# Fitting a helical minibinder to an Azospirillum response regulator

A binder at this site has to cover nonpolar side chains while accommodating the charges and exposed backbone around them. The target, a response regulator from an unclassified Azospirillum (possibly just one domain of it), offers a helix mixing leucines and alanines with polar residues, an acidic loop, a strand, and a glycine-rich stretch flanked by arginines. Every structure and outcome here comes from computational prediction, and none has been tested experimentally.

Target sequence: MKVLIVEDEALIALSWAQVVESLGHRVLGICASLPAARELTRREAPDVALVDLRLGGGRCGAKVDEYLNEAFGTTSLYVTANRDFAYRYGTRAIGFAEKPLSGDSQFAVVRFLTAWHEGRRPPVPPGVTLFGDAQEVMTEAARAEEVQ

Starting binder, 94 residues: SDEEEEAREVREYFLTQIFKAKAVHQELAKFADKAKDPKLAKALVTIISEKLQELKEQVLKDPNIHKEENIEKKFNILSEILQLLRELLKVIIQ

The two are predicted to dock like this:
Amino acid sequence: MKVLIVEDEALIALSWAQVVESLGHRVLGICASLPAARELTRREAPDVALVDLRLGGGRCGAKVDEYLNEAFGTTSLYVTANRDFAYRYGTRAIGFAEKPLSGDSQFAVVRFLTAWHEGRRPPVPPGVTLFGDAQEVMTEAARAEEVQ
Amino acid sequence: SDEEEEAREVREYFLTQIFKAKAVHQELAKFADKAKDPKLAKALVTIISEKLQELKEQVLKDPNIHKEENIEKKFNILSEILQLLRELLKVIIQ
């Protein structure tokens, strides 16, 4: 799984990169701007993006997310201390994870996104909220499993 | 004015991110001599220091820092610093 980290805080960005790599995935890079995101994705499309940009009320993160979705159909998850920002600017994402995140929560998020990318629909981790279309996919998966 | 307050808030935000990146940089720099490739690690330490100082100067000197295009320019430099910090970390923990 190829992951783009959209984050402007150095320690958080490095923490996500280590979690992603320790689970056997690739980090395409870390960026905090659309030009940087374009450069990092010039030769390879990300499968997944973790988006945590707060300056400008979340507009910078929304620009990157919109680009990744339109150019590649990238699955994004917002990471935020303010769920109102996710509802306002993150509607193209599958959902959001609420900060603060422990290391265990970061691993659970990446495992969930891995499963989602592979077509599996595991239980949503604590602190993660899915948006309407992604929530409907989870509801259908649960119903199909119950029938079997 | 509202514009002056916005510029001050944006400037303070970037100075905070620079300070946080500098703290990570200082911690990683302690391990440069112990890396498998200490010449590369020391070169990355120097380049990161130079880019942190460059970003700080641009943030302090830009009277229009609150304008969207200027915010994006500062974030682009910050993105370069974050990538270099990741490369330094990888060199240290190999």
């Amino acid at each position: 799984m190829k992951v783009l980290i959209v984050e402007d805080e150095a320690l958080i960005a490095l923490s996500w990169a280590q979690v992603v790599e320790s689970l056997g995935h690739r980090v395409l890079g870390i960026c905090a701007s659309l030009p940087a995101a374009r450069e990092l994705t010039r030769r390879e499309a990300p499968d997944v993006a973790l988006v945590d940009l707060r300056l400008g009320g979340g507009r910078c993160g929304a620009k990157v997310d919109e680009y990744l979705n339109e150019a590649f159909g990238t699955t994004s998850l917002y990471v935020t201390a303010n769920r109102d920002f996710a509802y306002r600017y993150g509607t193209r994402a599958i959902g959001f994870a609420e900060k603060p995140l422990s290391g265990d929560s970061q691993f659970a998020v990446v495992r969930f996104l891995t499963a989602w990318h592979e077509g599996r629909r595991p239980p949503v981790p604590p602190g993660v909220t899915l948006f309407g279309d992604a929530q409907e996919v989870m509801t259908e998966a649960a119903r199909a499993e119950e029938v079997q | 004015s509202d514009e002056e307050e916005e510029a001050r808030e944006v400037r303070e935000y970037f100075l905070t991110q620079i300070f946080k990146a500098k703290a990570v940089h200082q911690e990683l720099a302690k391990f440069a001599d112990k890396a498998k490739d200490p010449k590369l690690a020391k070169a990355l330490v120097t380049i990161i220091s130079e880019k942190l100082q460059e970003l700080k100067e641009q943030v302090l000197k830009d009277p229009n820092i609150h304008k969207e295009e200027n915010i994006e320019k500062k974030f682009n430099i910050l993105s370069e610093i974050l990538q270099l910090l990741r490369e330094l970390l990888k060199v240290i923990i190999q």

The binder meets the target with its first and third helices. From helix 1, Tyr13 hydrogen-bonds to target Asp8 and Lys20 pairs with target Glu9. Helix 3 runs from Glu68, beside target Lys63, to Leu89, against target Leu14 and Gln18. Each variant is compared with its parent, the best design up to that point. Substituted residues always belong to the binder.

## Gln17 to Trp

Tryptophan at position 17 in helix 1 is predicted to weaken binding sharply. The glutamine only grazes target Asp8 and Glu9, and the variant has no reliable docked arrangement. A rigid indole probably needs more room than this acidic loop leaves.

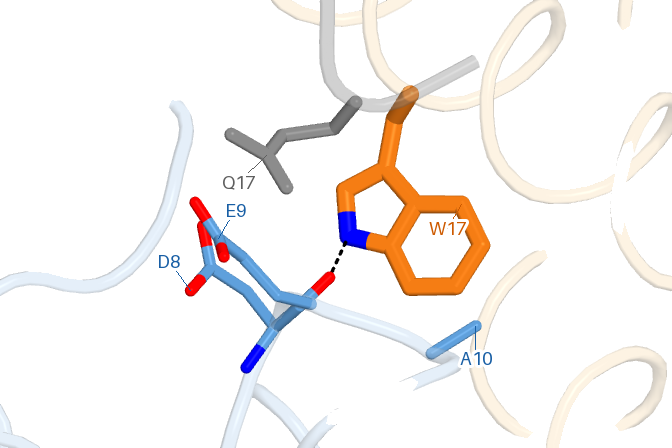
Gln17 to Trp near target Asp8, Glu9 and Ala10, with the old side chain gray, the new one orange and target residues blue. Dashes in these pictures mark polar contacts in a single prediction; some don't hold up in repeat predictions, and the text doesn't count them.

## Glu68 to Arg and Phe75 to Thr

This pair in helix 3 is expected to hurt badly. In the parent, Glu68 forms a salt bridge with target Lys63, and Phe75 lies against target Asp8, Ala32, Leu55 and Cys60. The variant cannot be placed with confidence, and the charge reversal and the loss of the ring cannot be judged separately here.

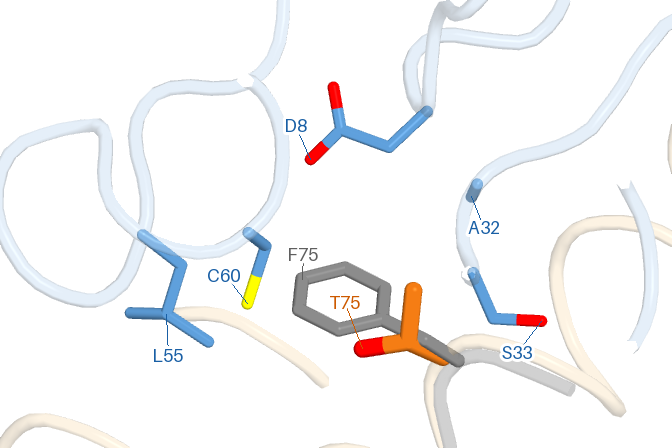
Phe75 to Thr, overlaid on the parent's pose, with target Asp8, Ala32, Leu55 and Cys60.

## Phe75 to Gly

Removing the side chain at position 75 is predicted to strengthen binding. Glycine gives up the ring's contacts and only brushes target Ala32 and Ser33, but binder Gln17 now rests against target Asp8, and binder Leu78 against target Ala32. Glycine usually costs helix stability, so the likely compensation is closer seating of its neighbours once the ring is gone. This variant becomes the parent.

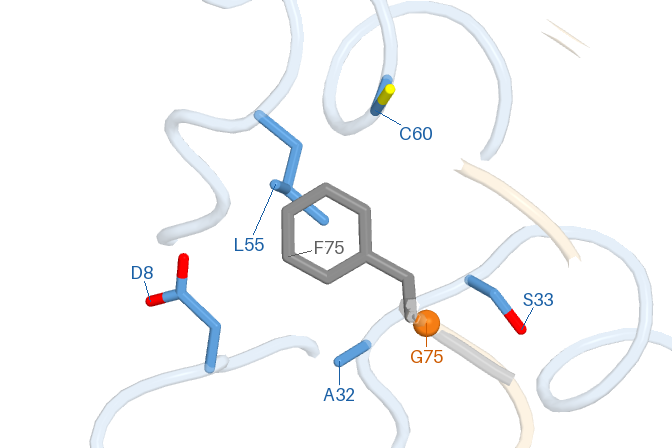
Phe75 to Gly beside target Asp8, Ala32, Ser33, Leu55 and Cys60.

## Asn76 to Pro

A large loss of predicted binding follows from proline at position 76 in helix 3. Asn76 hydrogen-bonds to target Ser33 and leans on Pro35, whereas proline scarcely reaches either. Binder Glu72 also loses target Pro35, and binder Tyr13 and Ile71 lose target Leu55. Proline lacks a backbone NH and may well distort the helix, especially next to a glycine.

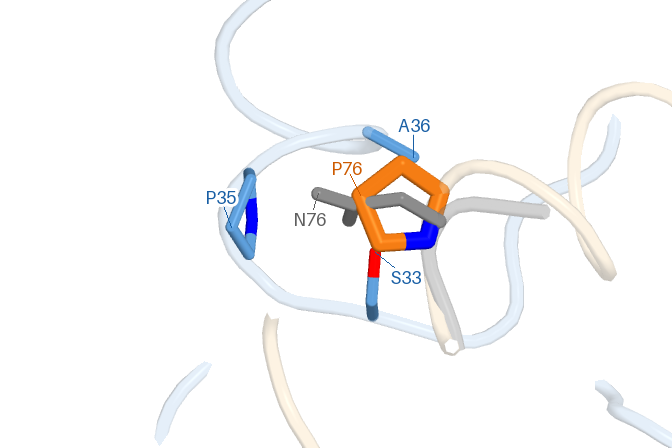
Asn76 to Pro beside target Ser33, Pro35 and Ala36.

## Leu78 to Tyr

Tyrosine at position 78 in helix 3 is expected to hurt. It keeps the leucine's contact with target Asp8 and adds a hydrogen bond to that residue's backbone, but gives up Ala32. Despite some new contacts elsewhere, binder Lys20 and Val24 lose their packing with target Glu9 and Ala10. The larger ring may buy its hydrogen bond by displacing helix 1.

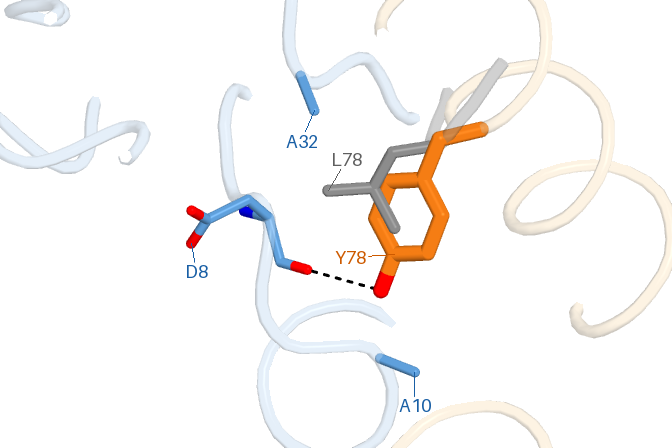
Leu78 to Tyr with target Asp8, Ala10 and Ala32.

## Gln83 to Pro and Arg86 to Ile

Together, these helix 3 substitutions are predicted to weaken binding greatly. Gln83 lies along target Gly29 and Ile30, hydrogen-bonding to the Ile30 backbone, while Arg86 pairs with target Glu21 and covers Val27 and Ile30. No convincing complex emerges for the variant. Neither replacement can make those polar interactions, and proline may bend the helix, so either could be responsible.

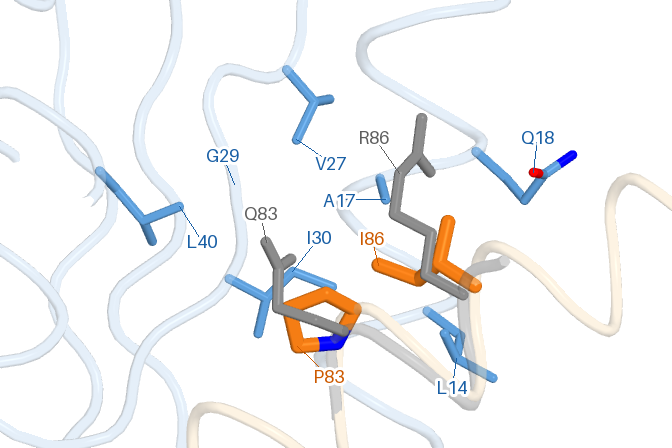
Gln83 to Pro and Arg86 to Ile, overlaid on the parent's pose, near target Leu14, Val27, Gly29 and Ile30.

## Arg86 to Val

Valine at position 86 is also expected to hurt substantially. It touches target Leu14, Ala17 and Ile30, but loses Val27 and the salt bridge to Glu21, and binder Gln83 slips off target Gly29. A short, branched side chain seems unable to span the surface that arginine reaches across.

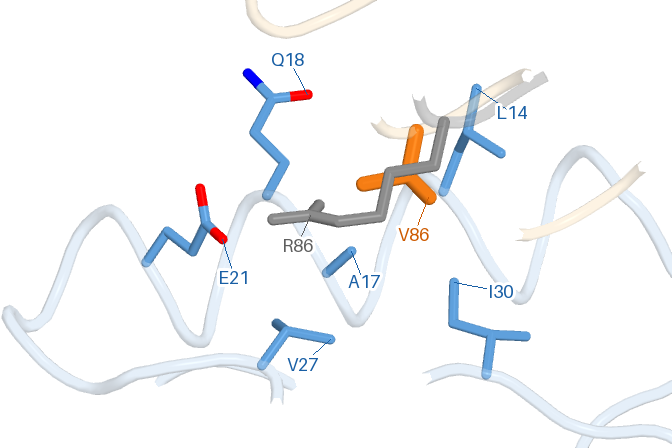
Arg86 to Val among target Leu14, Ala17, Glu21, Val27 and Ile30.

## Glu68 to Arg

On its own, the charge reversal at position 68 is predicted to weaken binding severely. The salt bridge with target Lys63 is no longer possible, and the binder finds no dependable position. Repulsion from target Lys63 and Arg59 is the likely cause. This could account for the earlier result with Phe75 to Thr, leaving the effect of threonine unknown.

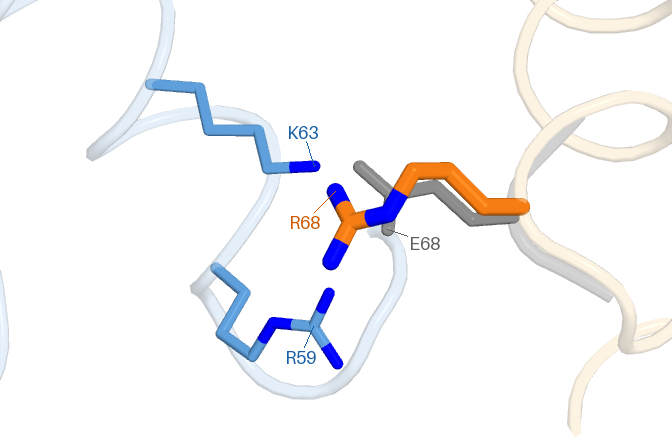
Glu68 to Arg, overlaid on the parent's pose, near target Arg59 and Lys63.

## Ile93 to Asn

Asparagine at position 93, at the end of helix 3, leaves predicted binding about the same. Both side chains only skim target Gln18, consistent with a peripheral position. Binder Tyr13 shifts from target Leu55 toward Gly56 and Gly57 without evident benefit, and the parent is kept.

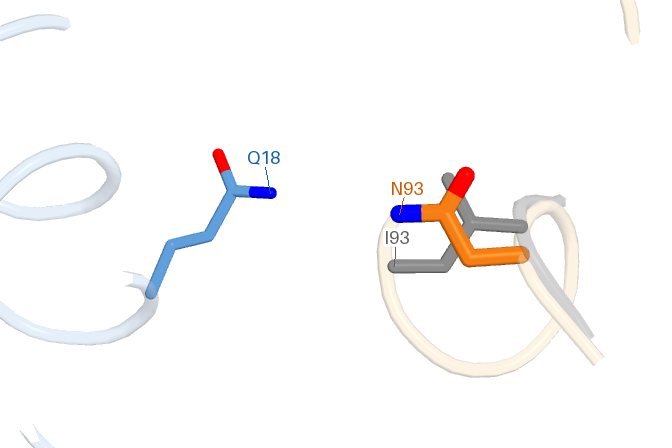
Ile93 to Asn beside target Gln18.

## Ser79 to Trp

Tryptophan at position 79, midway along helix 3, is expected to hurt a great deal. The serine sits against target Cys31 and hydrogen-bonds to the backbone of Ala32, while the variant yields no trustworthy complex. Such a close approach to the target's main chain probably leaves no room for an indole.

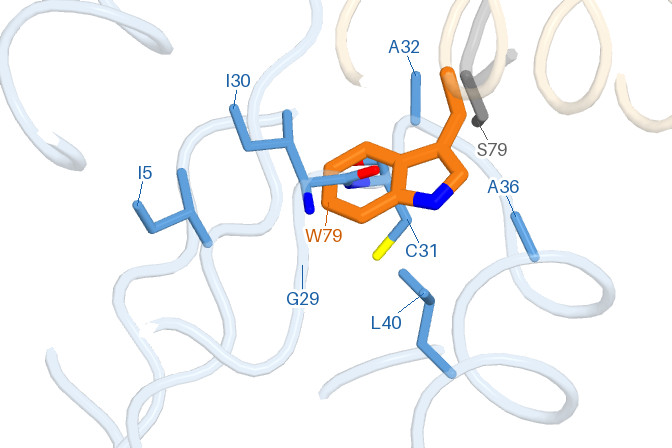
Ser79 to Trp, overlaid on the parent's pose, with target Ile30, Cys31, Ala32 and Ala36.

## Leu28 to Val

Shortening residue 28 in helix 1 is predicted to weaken binding. Leucine makes only a glancing contact with target Leu14, and valine makes no consistent one. Binder Leu89 also loses target Leu14, and binder Tyr13 and Ile71 lose target Leu55. The direct contact explains little, so Leu28 may matter more for supporting the binder's helices.

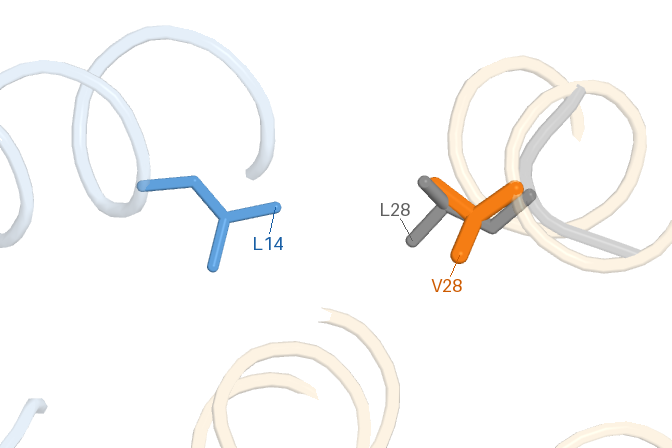
Leu28 to Val near target Leu14.

## Glu68 to Asp and Arg86 to Trp

These two substitutions in helix 3 are expected to help. Asp68 keeps the negative charge but loses the bridge to target Lys63, with no stable contact in its place. Trp86 gives up the salt bridge to target Glu21, yet spreads over Leu14, Ala17, Gln18, Glu21, Val27 and Ile30. That broad coverage is a plausible source of the gain, although neither substitution is tested alone. Both pass into the new parent.

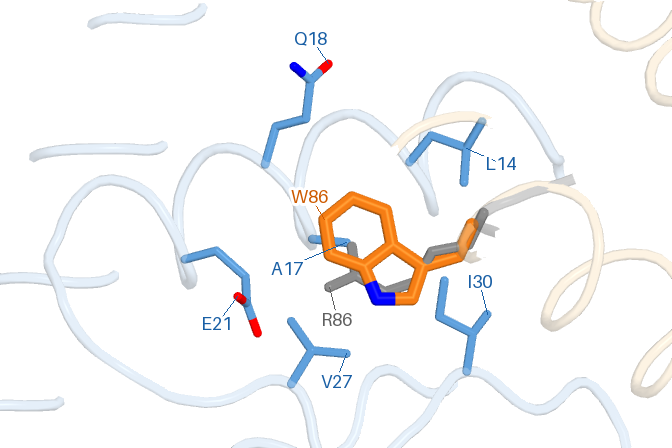
Arg86 to Trp against target Leu14, Ala17, Gln18, Glu21, Val27 and Ile30.

## Val24 to Ile and Ser79 to Asn

Predicted binding falls steeply with this pair. In the parent, Val24 in helix 1 nestles against target Ala10 and Leu11, and Ser79 holds the Ala32 backbone beside Cys31. The variant's placement is too uncertain to read contacts from. Both replacements add bulk at close contacts, and crowding at 79 would agree with the tryptophan result there, but the blame cannot be assigned.

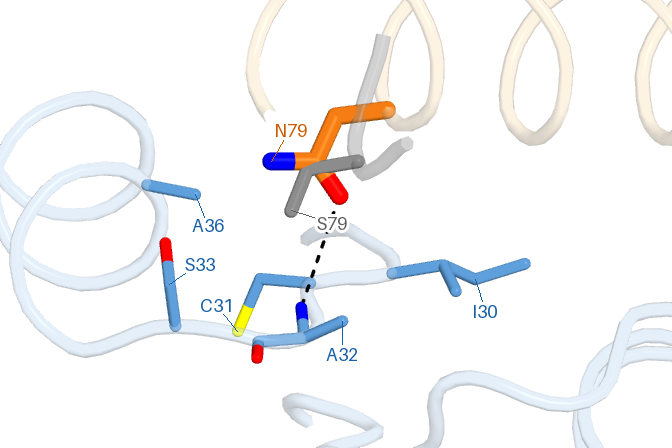
Ser79 to Asn with target Ile30, Cys31, Ala32 and Ser33.

## Trp86 to Leu

Leucine at position 86 is predicted to weaken binding markedly. It retains target Leu14 and Ile30 but loses Ala17, Gln18, Glu21 and Val27. Taken with valine, this suggests that hydrophobicity alone is insufficient. Arginine and tryptophan both extend to target Glu21 and Val27, and neither smaller residue does.

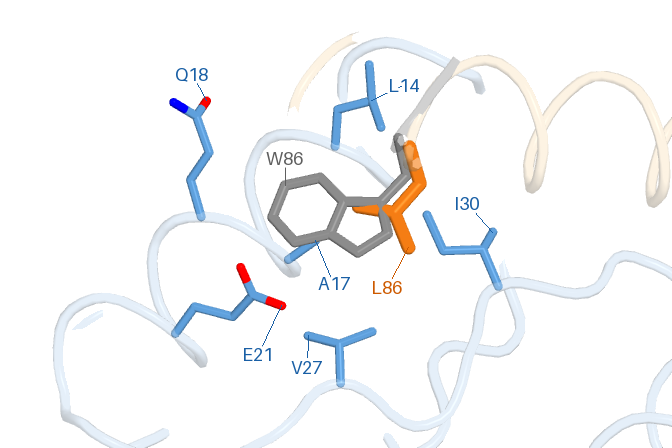
Trp86 to Leu among target Leu14, Ala17, Gln18, Glu21, Val27 and Ile30.

## Leu82 to Glu

Glutamate at position 82 in helix 3 is expected to hurt considerably. Leucine fits among target Asp8, Ala10 and Ile30, and glutamate keeps Asp8 and Ile30 but loses Ala10. Binder Gln17, Val24 and Leu89 shed contacts too. Partly burying a carboxylate next to target Asp8 probably incurs both desolvation and repulsion.

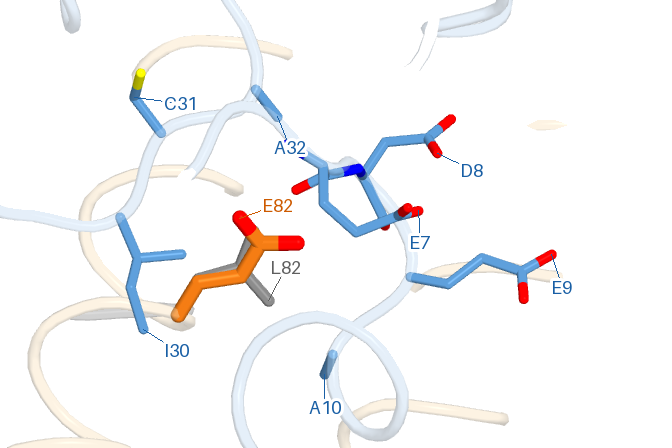
Leu82 to Glu near target Glu7, Asp8, Glu9, Ala10 and Ile30.

## Tyr13 to Phe and Ala21 to Pro

This pair in helix 1 is predicted to weaken binding by a wide margin. Phe13 stays against target Gly56 and Gly57 but lacks the tyrosine's hydrogen bonds to Asp8 and the Gly56 backbone. Pro21, like alanine, hardly meets target Ala10, while binder Gln17 and Val24 lose target Asp8 and Ala10, respectively. A proline kink could explain this, but its effect cannot be separated from the missing hydroxyl.

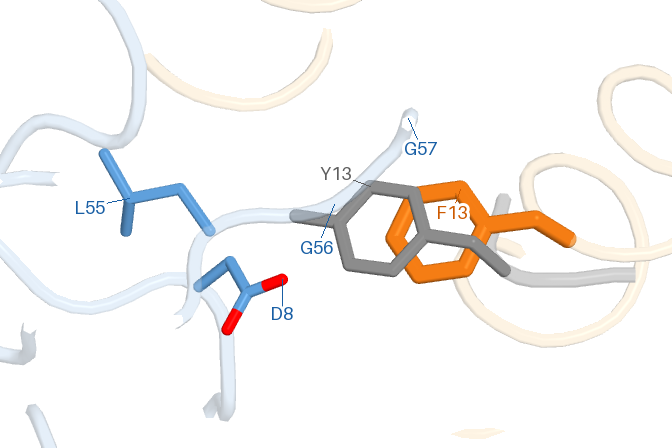
Tyr13 to Phe beside target Asp8, Leu55, Gly56 and Gly57.

## Tyr13 to Glu

Glutamate at position 13 is predicted to strengthen binding. It trades the tyrosine's hydrogen bonds to target Asp8 and Gly56 for a salt bridge with Arg54 and hydrogen bonds to the Gly57 and Gly58 backbone. Binder Val10 and Phe14 also settle onto this glycine-rich stretch. Exposed backbone NH groups beside an arginine make a natural site for a carboxylate, which probably explains the gain. This variant becomes the parent.

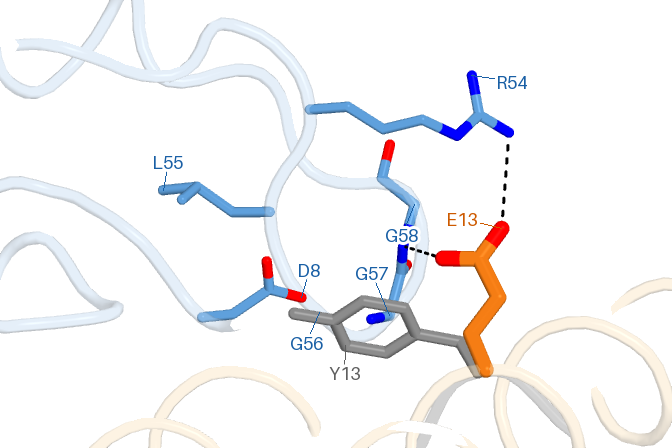
Tyr13 to Glu with target Asp8, Arg54, Gly56, Gly57 and Gly58.

## Glu72 to Asp

Shortening the acid at position 72 in helix 3 makes no appreciable difference to predicted binding. Both residues touch target Pro35 and form a salt bridge with Arg59, so either length appears adequate. The parent keeps Glu72.

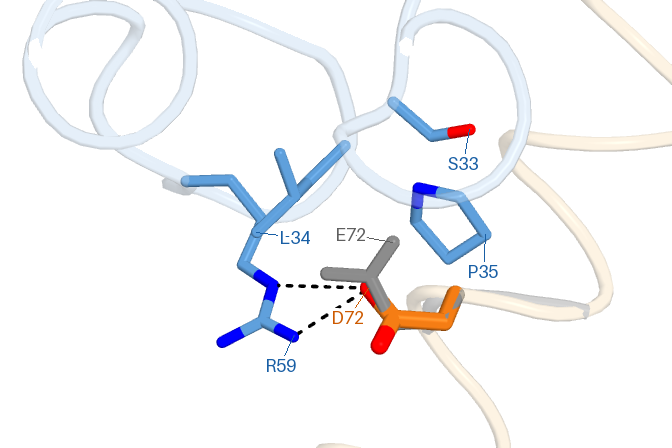
Glu72 to Asp near target Pro35 and Arg59.

## The final design

The best design carries Tyr13 to Glu, Glu68 to Asp, Phe75 to Gly and Arg86 to Trp. It is predicted to bind far more strongly than the starting binder, with a confidently modelled interface in which Asp68 now joins Glu72 in pairing with target Arg59.

Final sequence: SDEEEEAREVREEFLTQIFKAKAVHQELAKFADKAKDPKLAKALVTIISEKLQELKEQVLKDPNIHKDENIEKKGNILSEILQLLWELLKVIIQ

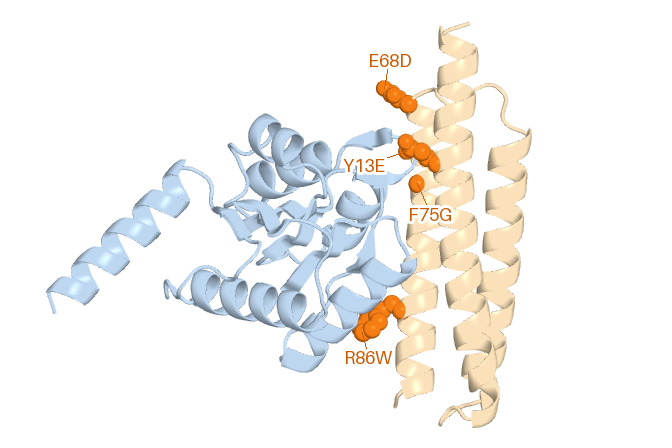
The final complex, with the target pale blue, the binder pale orange and side chains that differ from the start shown as orange spheres.

## What this target wants

The predictions favor acidic binder residues facing the target's basic side: glutamate at 13 for Arg54 and the Gly57 and Gly58 backbone, and an acid at 68 and 72 near Arg59. Toward the other end of helix 3, they favor a large side chain at 86, with tryptophan spanning the surface from target Leu14 to Ile30.

In between, the modelled interface rests on a close fit. Glycine is preferred to phenylalanine at 75, while Asn76, Ser79 and Gln83 supply hydrogen bonds to target Ser33 and the Ala32 and Ile30 backbone. Leucines at 78, 82, 85 and 89, together with Val24, provide nonpolar packing, and Lys20 pairs with target Glu9. Leucine is also preferred to valine at 28, whereas position 93 tolerates a polar residue.

The predictions argue against bulky aromatics at 17, 78 and 79, arginine at 68, an acid at 82, and smaller aliphatic residues at 86. Proline within the contacting helices also looks unfavorable, though only at 76 is it tested alone.